# A minibinder against the helical face of a Flavobacterium histidine kinase

The surface this binder covers is a long strip formed mainly by two helical stretches of a Flavobacterium histidine kinase. Phenylalanines cluster at one end, leucines line the other, and acidic side chains sit along the edges. The binder has 78 residues and lays two helices of its own along the strip.

Target sequence: MITMGLFGKKEKKIFKEFSKKSVEYLTDINKDTDELLEELQESYSENRFAIPEFMNLIESIKAKISFEESEKLEELSKKIVQIKKCAKKSVSAVAELSRNQRKTTREAIREFNEFVES

Starting binder sequence: LSKFEGMSLSEAIDEIEKEEKKKQKMINLIKKLIENLKEQVKVLKELKKKLSNGEQIEKIIKKAEKLIEFPEEYLKQL

Predicted complex (target, then binder):
């Protein structure tokens, strides 16, 4: 059954309140996502510098350790590089989510305002 | 009913059609928001599997799921 939900003054007021709350929720979600992104970026930046220093240390002690110890450290260093690559992908994924959230918020503001004024 | 006072039948029909198109446009905008939020929840759930920030990500998921419920309830009232 199609309602006679004509867009009078009262219906416009209700929609404006809905729109305001929706934008507030979207902004709050985006704020929390940006906090997550900031934490991931900080952790990635710290690990990015520590890994080359660890690799340099391994190279500097190779002559002082057994072949078995050297092989184990090289295997571990490959796993650490892979962890770094996965961390970078995660930072990028959260950054993309945040950009998409901002786009959603901007579009909602524009489209809801245009609808109210039409 | 008072909205239609002073209108010809043709003018009243045109006004009703305008109001229905406006209502449908509003429904479509709200559905677009819901679809975007459901996609965000999907992405967040995948990230939760991969990251040690599970509690922080779950907080965001819960807020997004609540925001999905909000516009869905609004649509039911239309």
């Amino acid at each position: 059954m199609i309602t006679m939900g004509l867009f009078g003054k009262k219906e416009k007021k209700i929609f404006k309140e809905f729109s305001k709350k929706s934008v507030e929720y979207l902004t709050d979600i985006n704020k929390d996502t940006d906090e997550l992104l900031e934490e991931l970026q900080e952790s990635y930046s710290e690990n990015r510098f520590a890994i080359p220093e660890f690799m340099n240390l391994i190279e500097s002690i190779k002559a002082k350790i057994s072949f078995e110890e050297s092989e184990k450290l090289e295997e571990l260093s490959k796993k650490i590089v892979q962890i770094k690559k996965c961390a970078k992908k995660s930072v990028s994924a959260v950054a993309e989510l945040s950009r998409n959230q901002r786009k959603t918020t901007r579009e909602a503001i524009r489209e809801f305002n245009e609808f109210v004024e039409s | 009913l008072s909205k239609f006072e002073g209108m010809s039948l043709s003018e009243a029909i045109d006004e009703i059609e305008k109001e229905e198109k406006k209502k449908q446009k509003m429904i479509n905008l709200i559905k677009k928001l819901i679809e975007n939020l459901k996609e965000q929840v999907k992405v967040l759930k995948e990230l939760k599997k991969k990251l040690s920030n599970g509690e922080q990500i779950e907080k965001i998921i819960k807020k997004a799921e609540k925001l999905i419920e909000f516009p869905e309830e609004y649509l039911k009232q239309l």

All structures and binding outcomes here are computational predictions, and none is a measurement. Each mutant is built on and compared with the working design, meaning the best sequence up to that point.

## The acidic edges

The first mutant is Leu29Lys + Lys63Tyr. In the binder's first helix, Leu29 rests against target Glu111, Phe112 and Phe115, while Lys63 in the second helix forms salt bridges with target Asp28 and Asp32. In the prediction, this mutant looks like a large step backward. The model cannot place it reliably, so there are no new contacts to read. Putting a charge against aromatic rings and removing salt bridges could both be costly, and the pairing does not separate them.

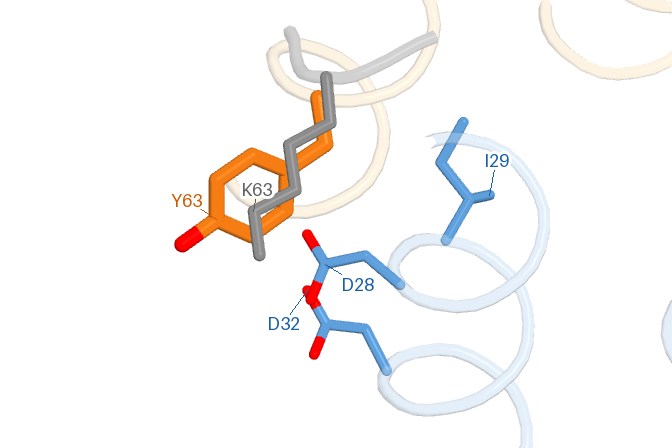
Lys63Tyr near target Asp28, Ile29 and Asp32, with the mutant laid onto the earlier pose, the old side chain in gray, the new one in orange and target residues in blue. Throughout, dashed lines are the polar contacts of just the one model drawn; the description keeps to bonds found in a majority of the models.

Lys50His + Ile60Asn changes a first-helix lysine with no lasting target contact and a second-helix isoleucine that leans on target Asp32. Carrying both, the binder is expected to attach far less firmly. No dependable bound arrangement emerges. Replacing a nonpolar interface side chain with an amide is the likelier cause, though neither mutation is tested alone. The starting sequence remains the working design.

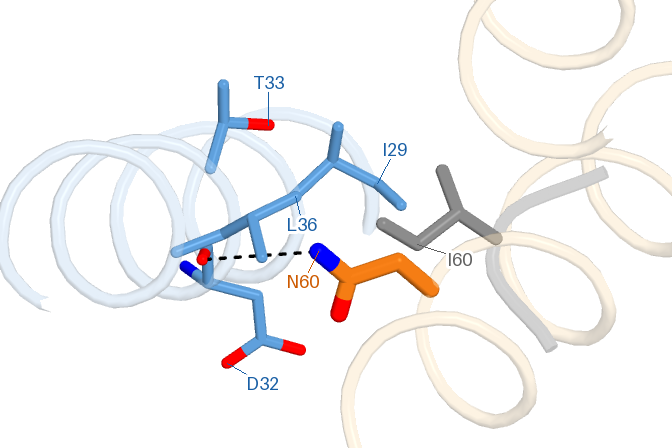
Ile60Asn beside target Ile29, Asp32, Thr33 and Leu36.

## The center of the strip and the connecting loop

Leu33Ile alters a first-helix residue that touches target Leu26. The predicted call is enhanced binding. Ile33 now meets target Phe112, and binder Met26, Lys63 and Lys66 gain contacts with target Phe112, Ile29 and Tyr25, respectively. Binder Glu19 and Lys22 lose hold of target Phe7, and binder Lys25 leaves target Phe115. Isoleucine matches leucine in size but branches closer to the backbone, so the benefit probably comes from shape and a small resettling of the helices. Leu33Ile joins the working design.

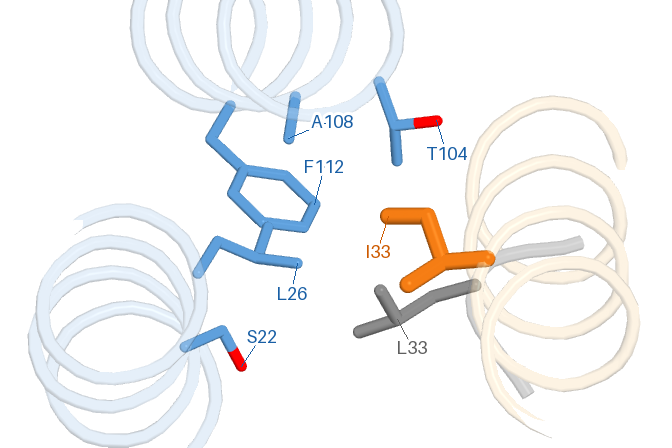
Leu33Ile among target Ser22, Leu26, Thr104, Ala108 and Phe112.

Asn53Tyr falls in the loop between the binder's helices, where asparagine touches target Leu36 and hydrogen bonds to target Glu39. Against the target, this mutant is a large computed regression from the working design. Tyrosine lies against target Leu36, Glu39 and Leu40 without the hydrogen bond. Its long ring may be awkward to accommodate, but the contacts alone do not explain so large a drop. Asn53 stays.

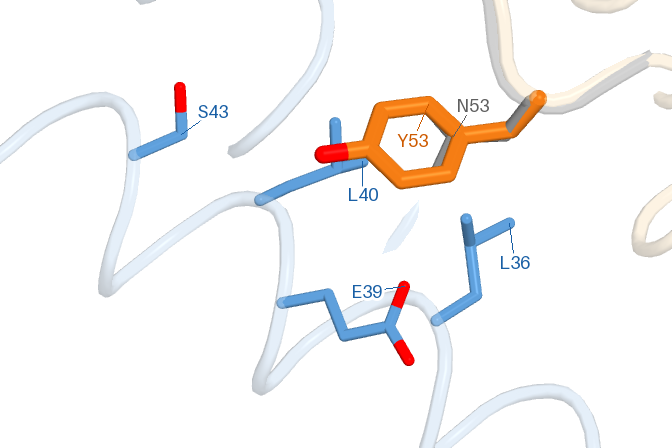
Asn53Tyr with target Leu36, Glu39, Leu40 and Ser43.

## Along the binder's second helix

Phe70Lys replaces a ring that sits against target Phe18 and Lys21. Predicted affinity after this mutation is sharply reduced, and the model finds no trustworthy placement. A likely reading is that lysine gives up aromatic packing with target Phe18 while bringing a positive charge close to target Lys21. The phenylalanine is retained.

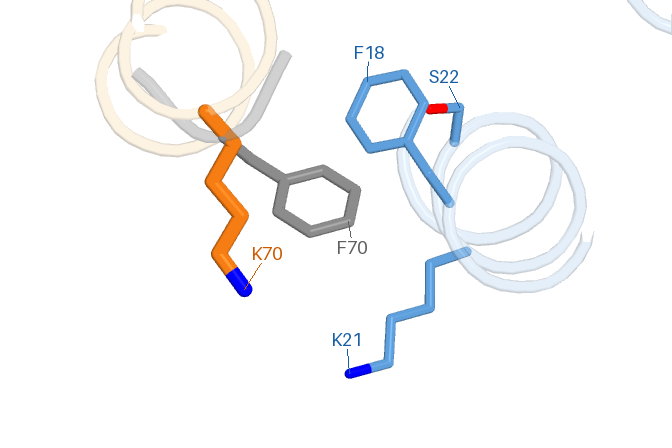
Phe70Lys facing target Phe18, Lys21 and Ser22.

Gln56Asp, near the start of the same helix, changes a residue in contact with target Leu36. According to the model, it leaves the binder holding the target much less tightly. The bound geometry is uncertain. Aspartate may be too short to cover the leucine, and its charge is probably unwelcome near target Asp32, Glu35 and Glu39. The mutation is dropped.

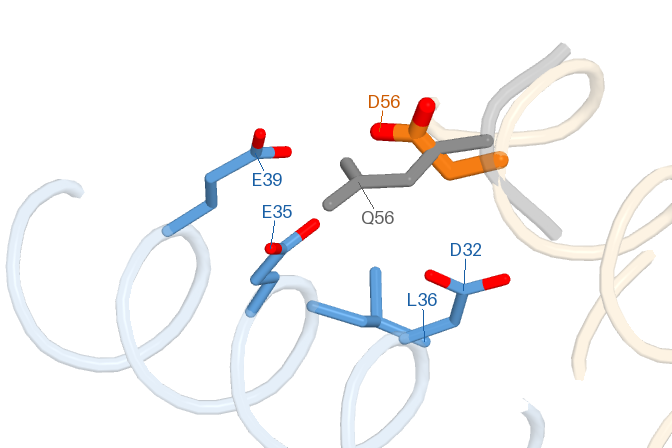
Gln56Asp near target Asp32, Glu35, Leu36 and Glu39.

## Near the target's N-terminus and across to Tyr25

Lys23Ile changes a first-helix residue that touches target Phe7 in the working design. As modelled, this mutant looks like a step backward. The binder adopts a different pose, with Ile23 against target Ile83 and Lys84. An added hydrophobic side chain may favor a competing placement, although the contacts do not establish why the binder moves. Lys23 stays.

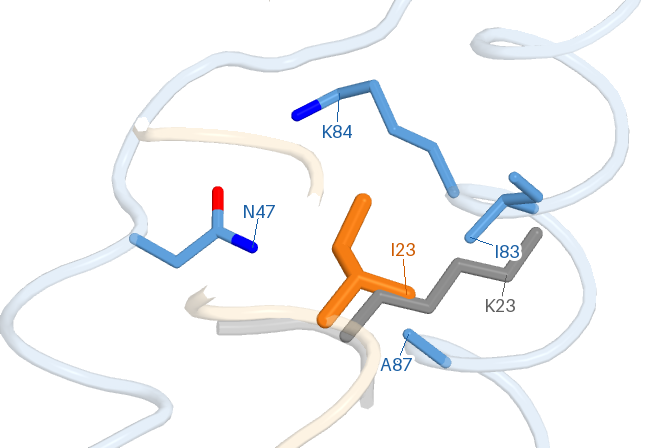
Lys23Ile near target Asn47, Ile83, Lys84 and Ala87, with the old binder laid onto the new pose.

Ile27Val shortens a first-helix side chain that has no consistent contact with the target. With this mutation, the binder is predicted to attach about as firmly as before. Valine also stays clear of the target, which probably explains why losing one carbon matters so little. The working design keeps Ile27.

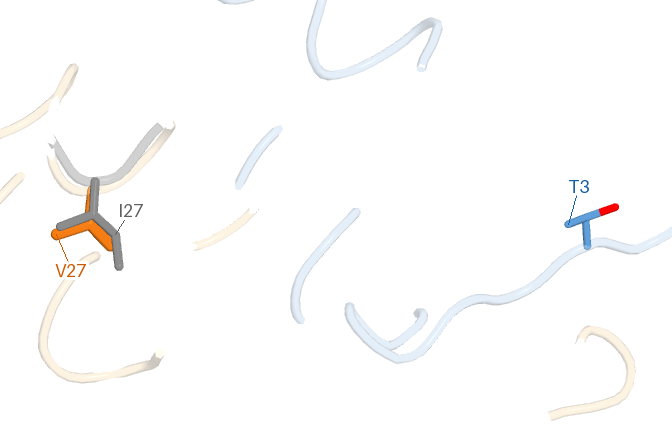
Ile27Val shown with target Thr3.

Glu20Gly + Leu67Val involves both binder helices. Glu20 only grazes target Met4, whereas Leu67 nestles against target Ser22, Tyr25 and Leu26. The predicted call for the pair is reduced binding, and it is set aside. Gly20 brushes target Gly5, and Val67 contacts target Tyr25 and Ile29. Binder Lys59 gains a salt bridge to target Asp32, while binder Lys66 loses target Tyr25. Valine may fill the space less well and glycine may loosen the first helix, so either could be responsible.

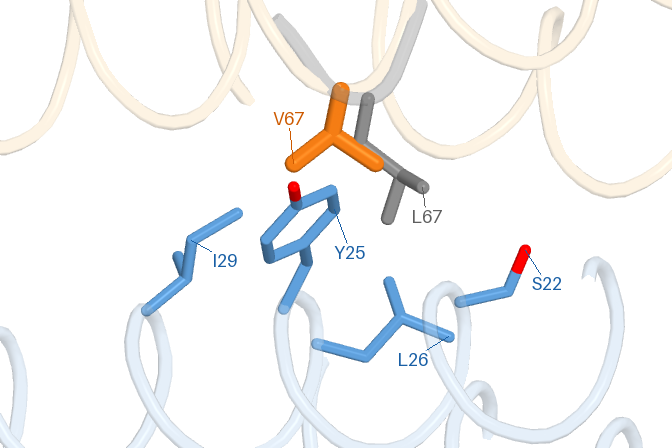
Leu67Val against target Ser22, Tyr25, Leu26 and Ile29.

## Around target Asp32 and Leu36

Ile60Ala + Leu78Ile trims the binder residue lying on target Asp32 and changes the binder's C-terminal leucine, which has no regular target partner. The pair registers as a large predicted regression from the working design and yields no reliable complex. Both mutants that remove Ile60 therefore fare badly, suggesting that its nonpolar bulk matters, although each carries a second mutation. Neither change is kept.

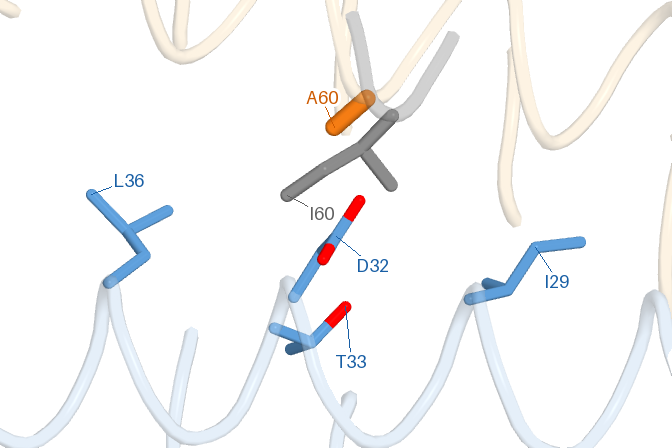
Ile60Ala near target Ile29, Asp32, Thr33 and Leu36, with the mutant laid onto the earlier pose.

Gln56Ser puts a small, neutral side chain where glutamine meets target Leu36. Computed affinity for the target is reduced. Serine only skims target Leu36 and Glu39. Binder Leu67 and Phe70 pick up target Ile29 and Tyr25, but binder Lys23, Met26 and Lys66 lose target Phe7, Phe112 and Tyr25, respectively. Taken with Gln56Asp, this suggests that shortening the side chain has a cost and that negative charge adds to it. Gln56 is retained.

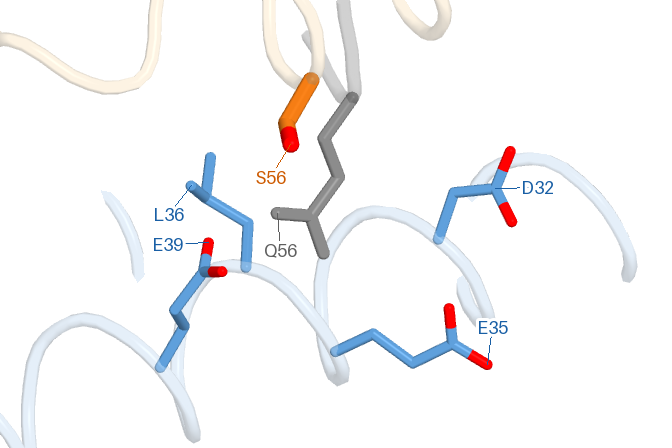
Gln56Ser beside target Asp32, Glu35, Leu36 and Glu39.

Gln56Asp + Ile61Val again replaces the glutamine on target Leu36, this time along with a second-helix isoleucine that makes no persistent target contact. The prediction is that the pair leaves the binder much less tightly bound, without a credible placement. Gln56Asp alone is enough to produce such a result, and Ile61Val shows no sign of compensating. Both are discarded.

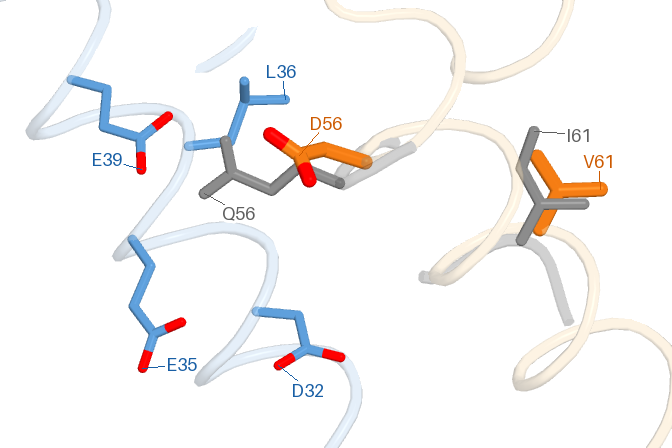
Gln56Asp + Ile61Val with target Asp32, Glu35, Leu36 and Glu39.

## Along the binder's first helix

In Glu20Val + Gln40Tyr, the original glutamate makes a glancing contact with target Met4. The glutamine lies against target Leu97 and Gln101 and hydrogen bonds to the latter. On the model's evidence, this mutant looks like a wash. Val20 has no stable partner, while Tyr40 keeps both neighbors, reaches target Ile29 and hydrogen bonds to target Thr33 instead. Binder Val43 and Phe70 gain contacts as binder Lys63, Lys66 and Leu67 lose some. The gains and losses may offset each other, and the working design is unchanged.

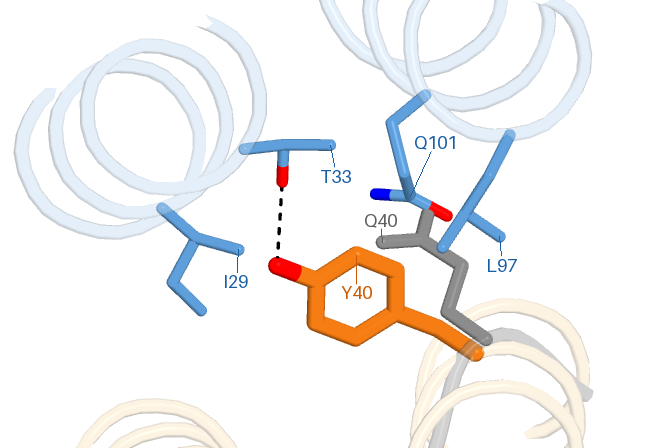
Gln40Tyr among target Ile29, Thr33, Leu97 and Gln101.

Met26Gln + Gln56Arg changes the methionine tucked among target Phe15, Phe112 and Phe115, together with the glutamine on target Leu36. Carrying this pair, the binder is expected to attach much less firmly, and the model does not settle on a bound structure. An amide is plausibly a poor substitute for methionine's flexible, nonpolar chain in an aromatic cluster. Position 56 is also sensitive, however, so the cause remains open. Neither mutation is adopted.

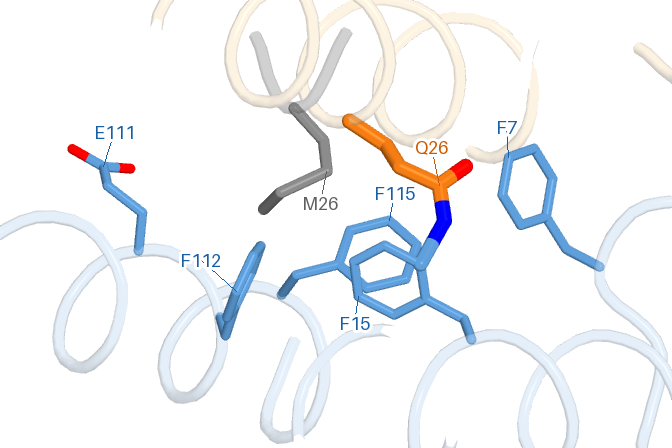
Met26Gln with target Phe7, Phe15, Glu111, Phe112 and Phe115.

Lys23Val + Met26Arg replaces the same methionine and the lysine that touches target Phe7. Here the predicted call is greatly reduced binding, with no pose firm enough to interpret. Burying arginine's charge among phenylalanines is probably expensive, which fits the result for the mutant containing Met26Gln. The change at position 23 may contribute too, and both are left out.

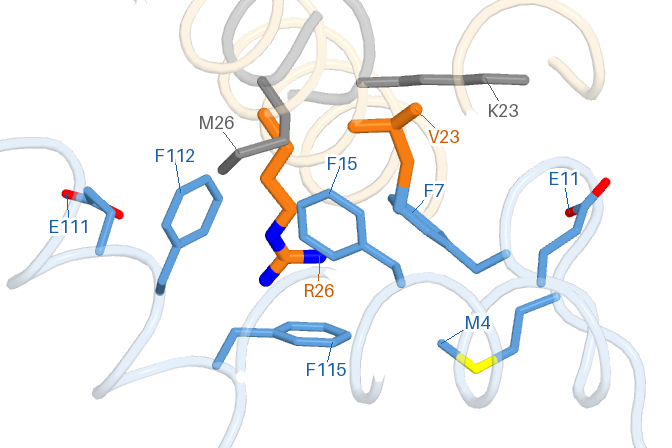
Lys23Val + Met26Arg near target Met4, Phe7, Glu11, Phe15, Glu111, Phe112 and Phe115.

## The leucine-rich and aromatic ends

Asn53His + Pro71Leu acts at opposite ends of the interface. Binder Asn53 contacts target Leu36 and hydrogen bonds to target Glu39, while binder Pro71 touches target Phe18 from within the second helix. Against the target, the pair is a computed improvement on the working design. His53 keeps the leucine contact without the hydrogen bond, and Leu71 stays on the phenylalanine. Binder Ile33, Leu67 and Phe70 gain target Thr104, Ile29 and Tyr25, respectively, while binder Lys23 loses target Phe7 and binder Leu67 loses target Ser22.

Proline cannot donate a backbone hydrogen bond, so leucine may make the helix more regular, but neither mutation can be credited alone. The result also suggests that the missing bond to target Glu39 is not the whole explanation for Asn53Tyr. Both mutations enter the working design.

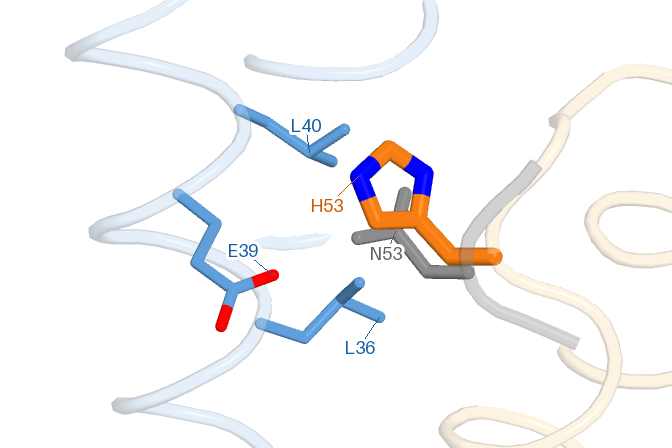
Asn53His beside target Leu36, Glu39 and Leu40.

Gln40Asn + Leu78Val shortens the glutamine that engages target Leu97 and Gln101, as well as the terminal leucine outside the interface. Modelled affinity afterward is essentially unchanged. Asn40 still touches target Leu97 and hydrogen bonds to target Gln101, which may be why it is tolerated, and Val78 remains unengaged. Binder Lys25 gains a salt bridge with target Glu107, while binder Met26 and Leu29 exchange some of their partners. The pair is not carried forward.

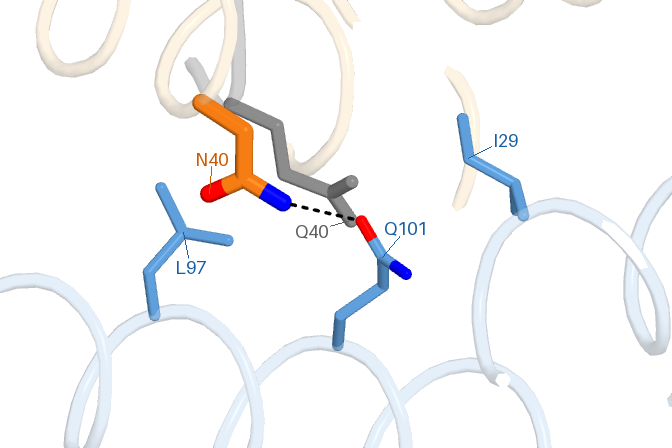
Gln40Asn with target Ile29, Leu97 and Gln101.

Phe4Tyr + Leu78Ile changes loop residues near the binder's two termini, neither in sustained contact with the target. The model suggests that the pair leaves binding about as tight as before. Neither new side chain engages the target, and neither is adopted. The apparent tolerance of Leu78Ile points to Ile60Ala as the cause of the loss when those two are combined.

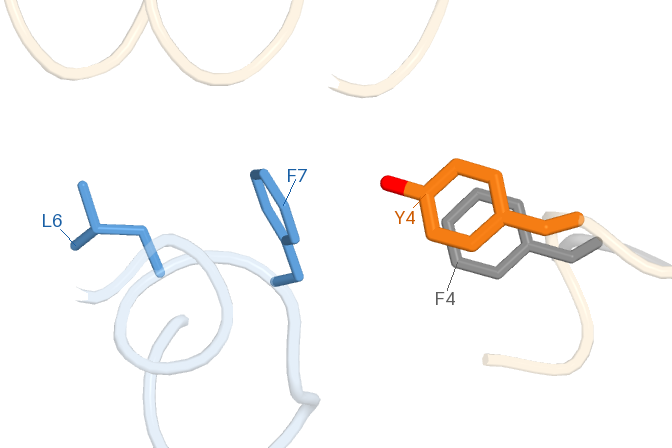
Phe4Tyr shown with target Leu6 and Phe7.

Ile57Leu + Leu71Val swaps aliphatic residues in the second helix, where Ile57 touches target Leu36 and Leu71 touches target Phe18. In the prediction, this mutant looks about level with the working design. Both replacements keep their partners. Binder Ile33 shifts from target Thr104 to Phe112, binder Lys22 bonds to the backbone of target Ser118, binder Leu47 gains target Val94, and binder Leu51 loses target Leu40. Both mutated sites seem to allow some variation in nonpolar shape. The working design stays as it is.

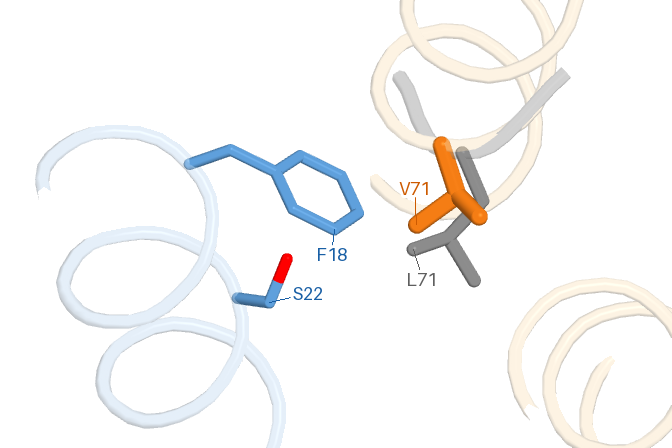
Leu71Val next to target Phe18 and Ser22.

## The interface as a whole

The best design overall carries Leu33Ile + Asn53His + Pro71Leu. It is predicted to bind far better than the starting sequence, and its interface is modelled with confidence.

Final binder sequence: LSKFEGMSLSEAIDEIEKEEKKKQKMINLIKKIIENLKEQVKVLKELKKKLSHGEQIEKIIKKAEKLIEFLEEYLKQL

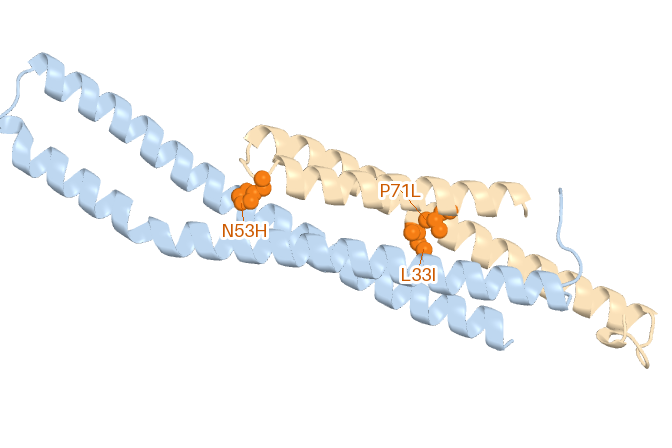
The whole final complex, with the target in pale blue, the binder in pale orange and the side chains that differ from the start as orange spheres.

At the aromatic end, the predictions favor nonpolar cover. Binder Met26, Leu29, Ile30, Phe70, Leu71 and Tyr74 together cover target Phe15, Phe18, Phe112 and Phe115. Every mutant with a polar or charged replacement at binder position 26, 29 or 70 fares far worse, though only Phe70Lys is tested alone. Leucine or valine suits position 71, in both cases alongside His53.

Through the center and toward the leucine-rich end, the predictions favor isoleucine at binder position 33 and, on evidence from paired mutations, full-sized aliphatic side chains at 60 and 67. Around target Leu36 they favor the long, neutral Gln56, with isoleucine or leucine at 57. Binder position 40 appears to accept glutamine, asparagine or tyrosine, each of which finds a hydrogen bond. Along the edges, binder Lys25, Lys32 and Lys63 pair with the target's acidic residues, although their individual contributions are untested.

The predictions argue against a short or acidic residue at binder position 56, tyrosine at 53, isoleucine at 23 and any charge pressed into the phenylalanine cluster. Conservative changes at positions 4, 27 and 78 offer little. Overall, they favor two regular helices with a closely fitted nonpolar face and lysines at the rim.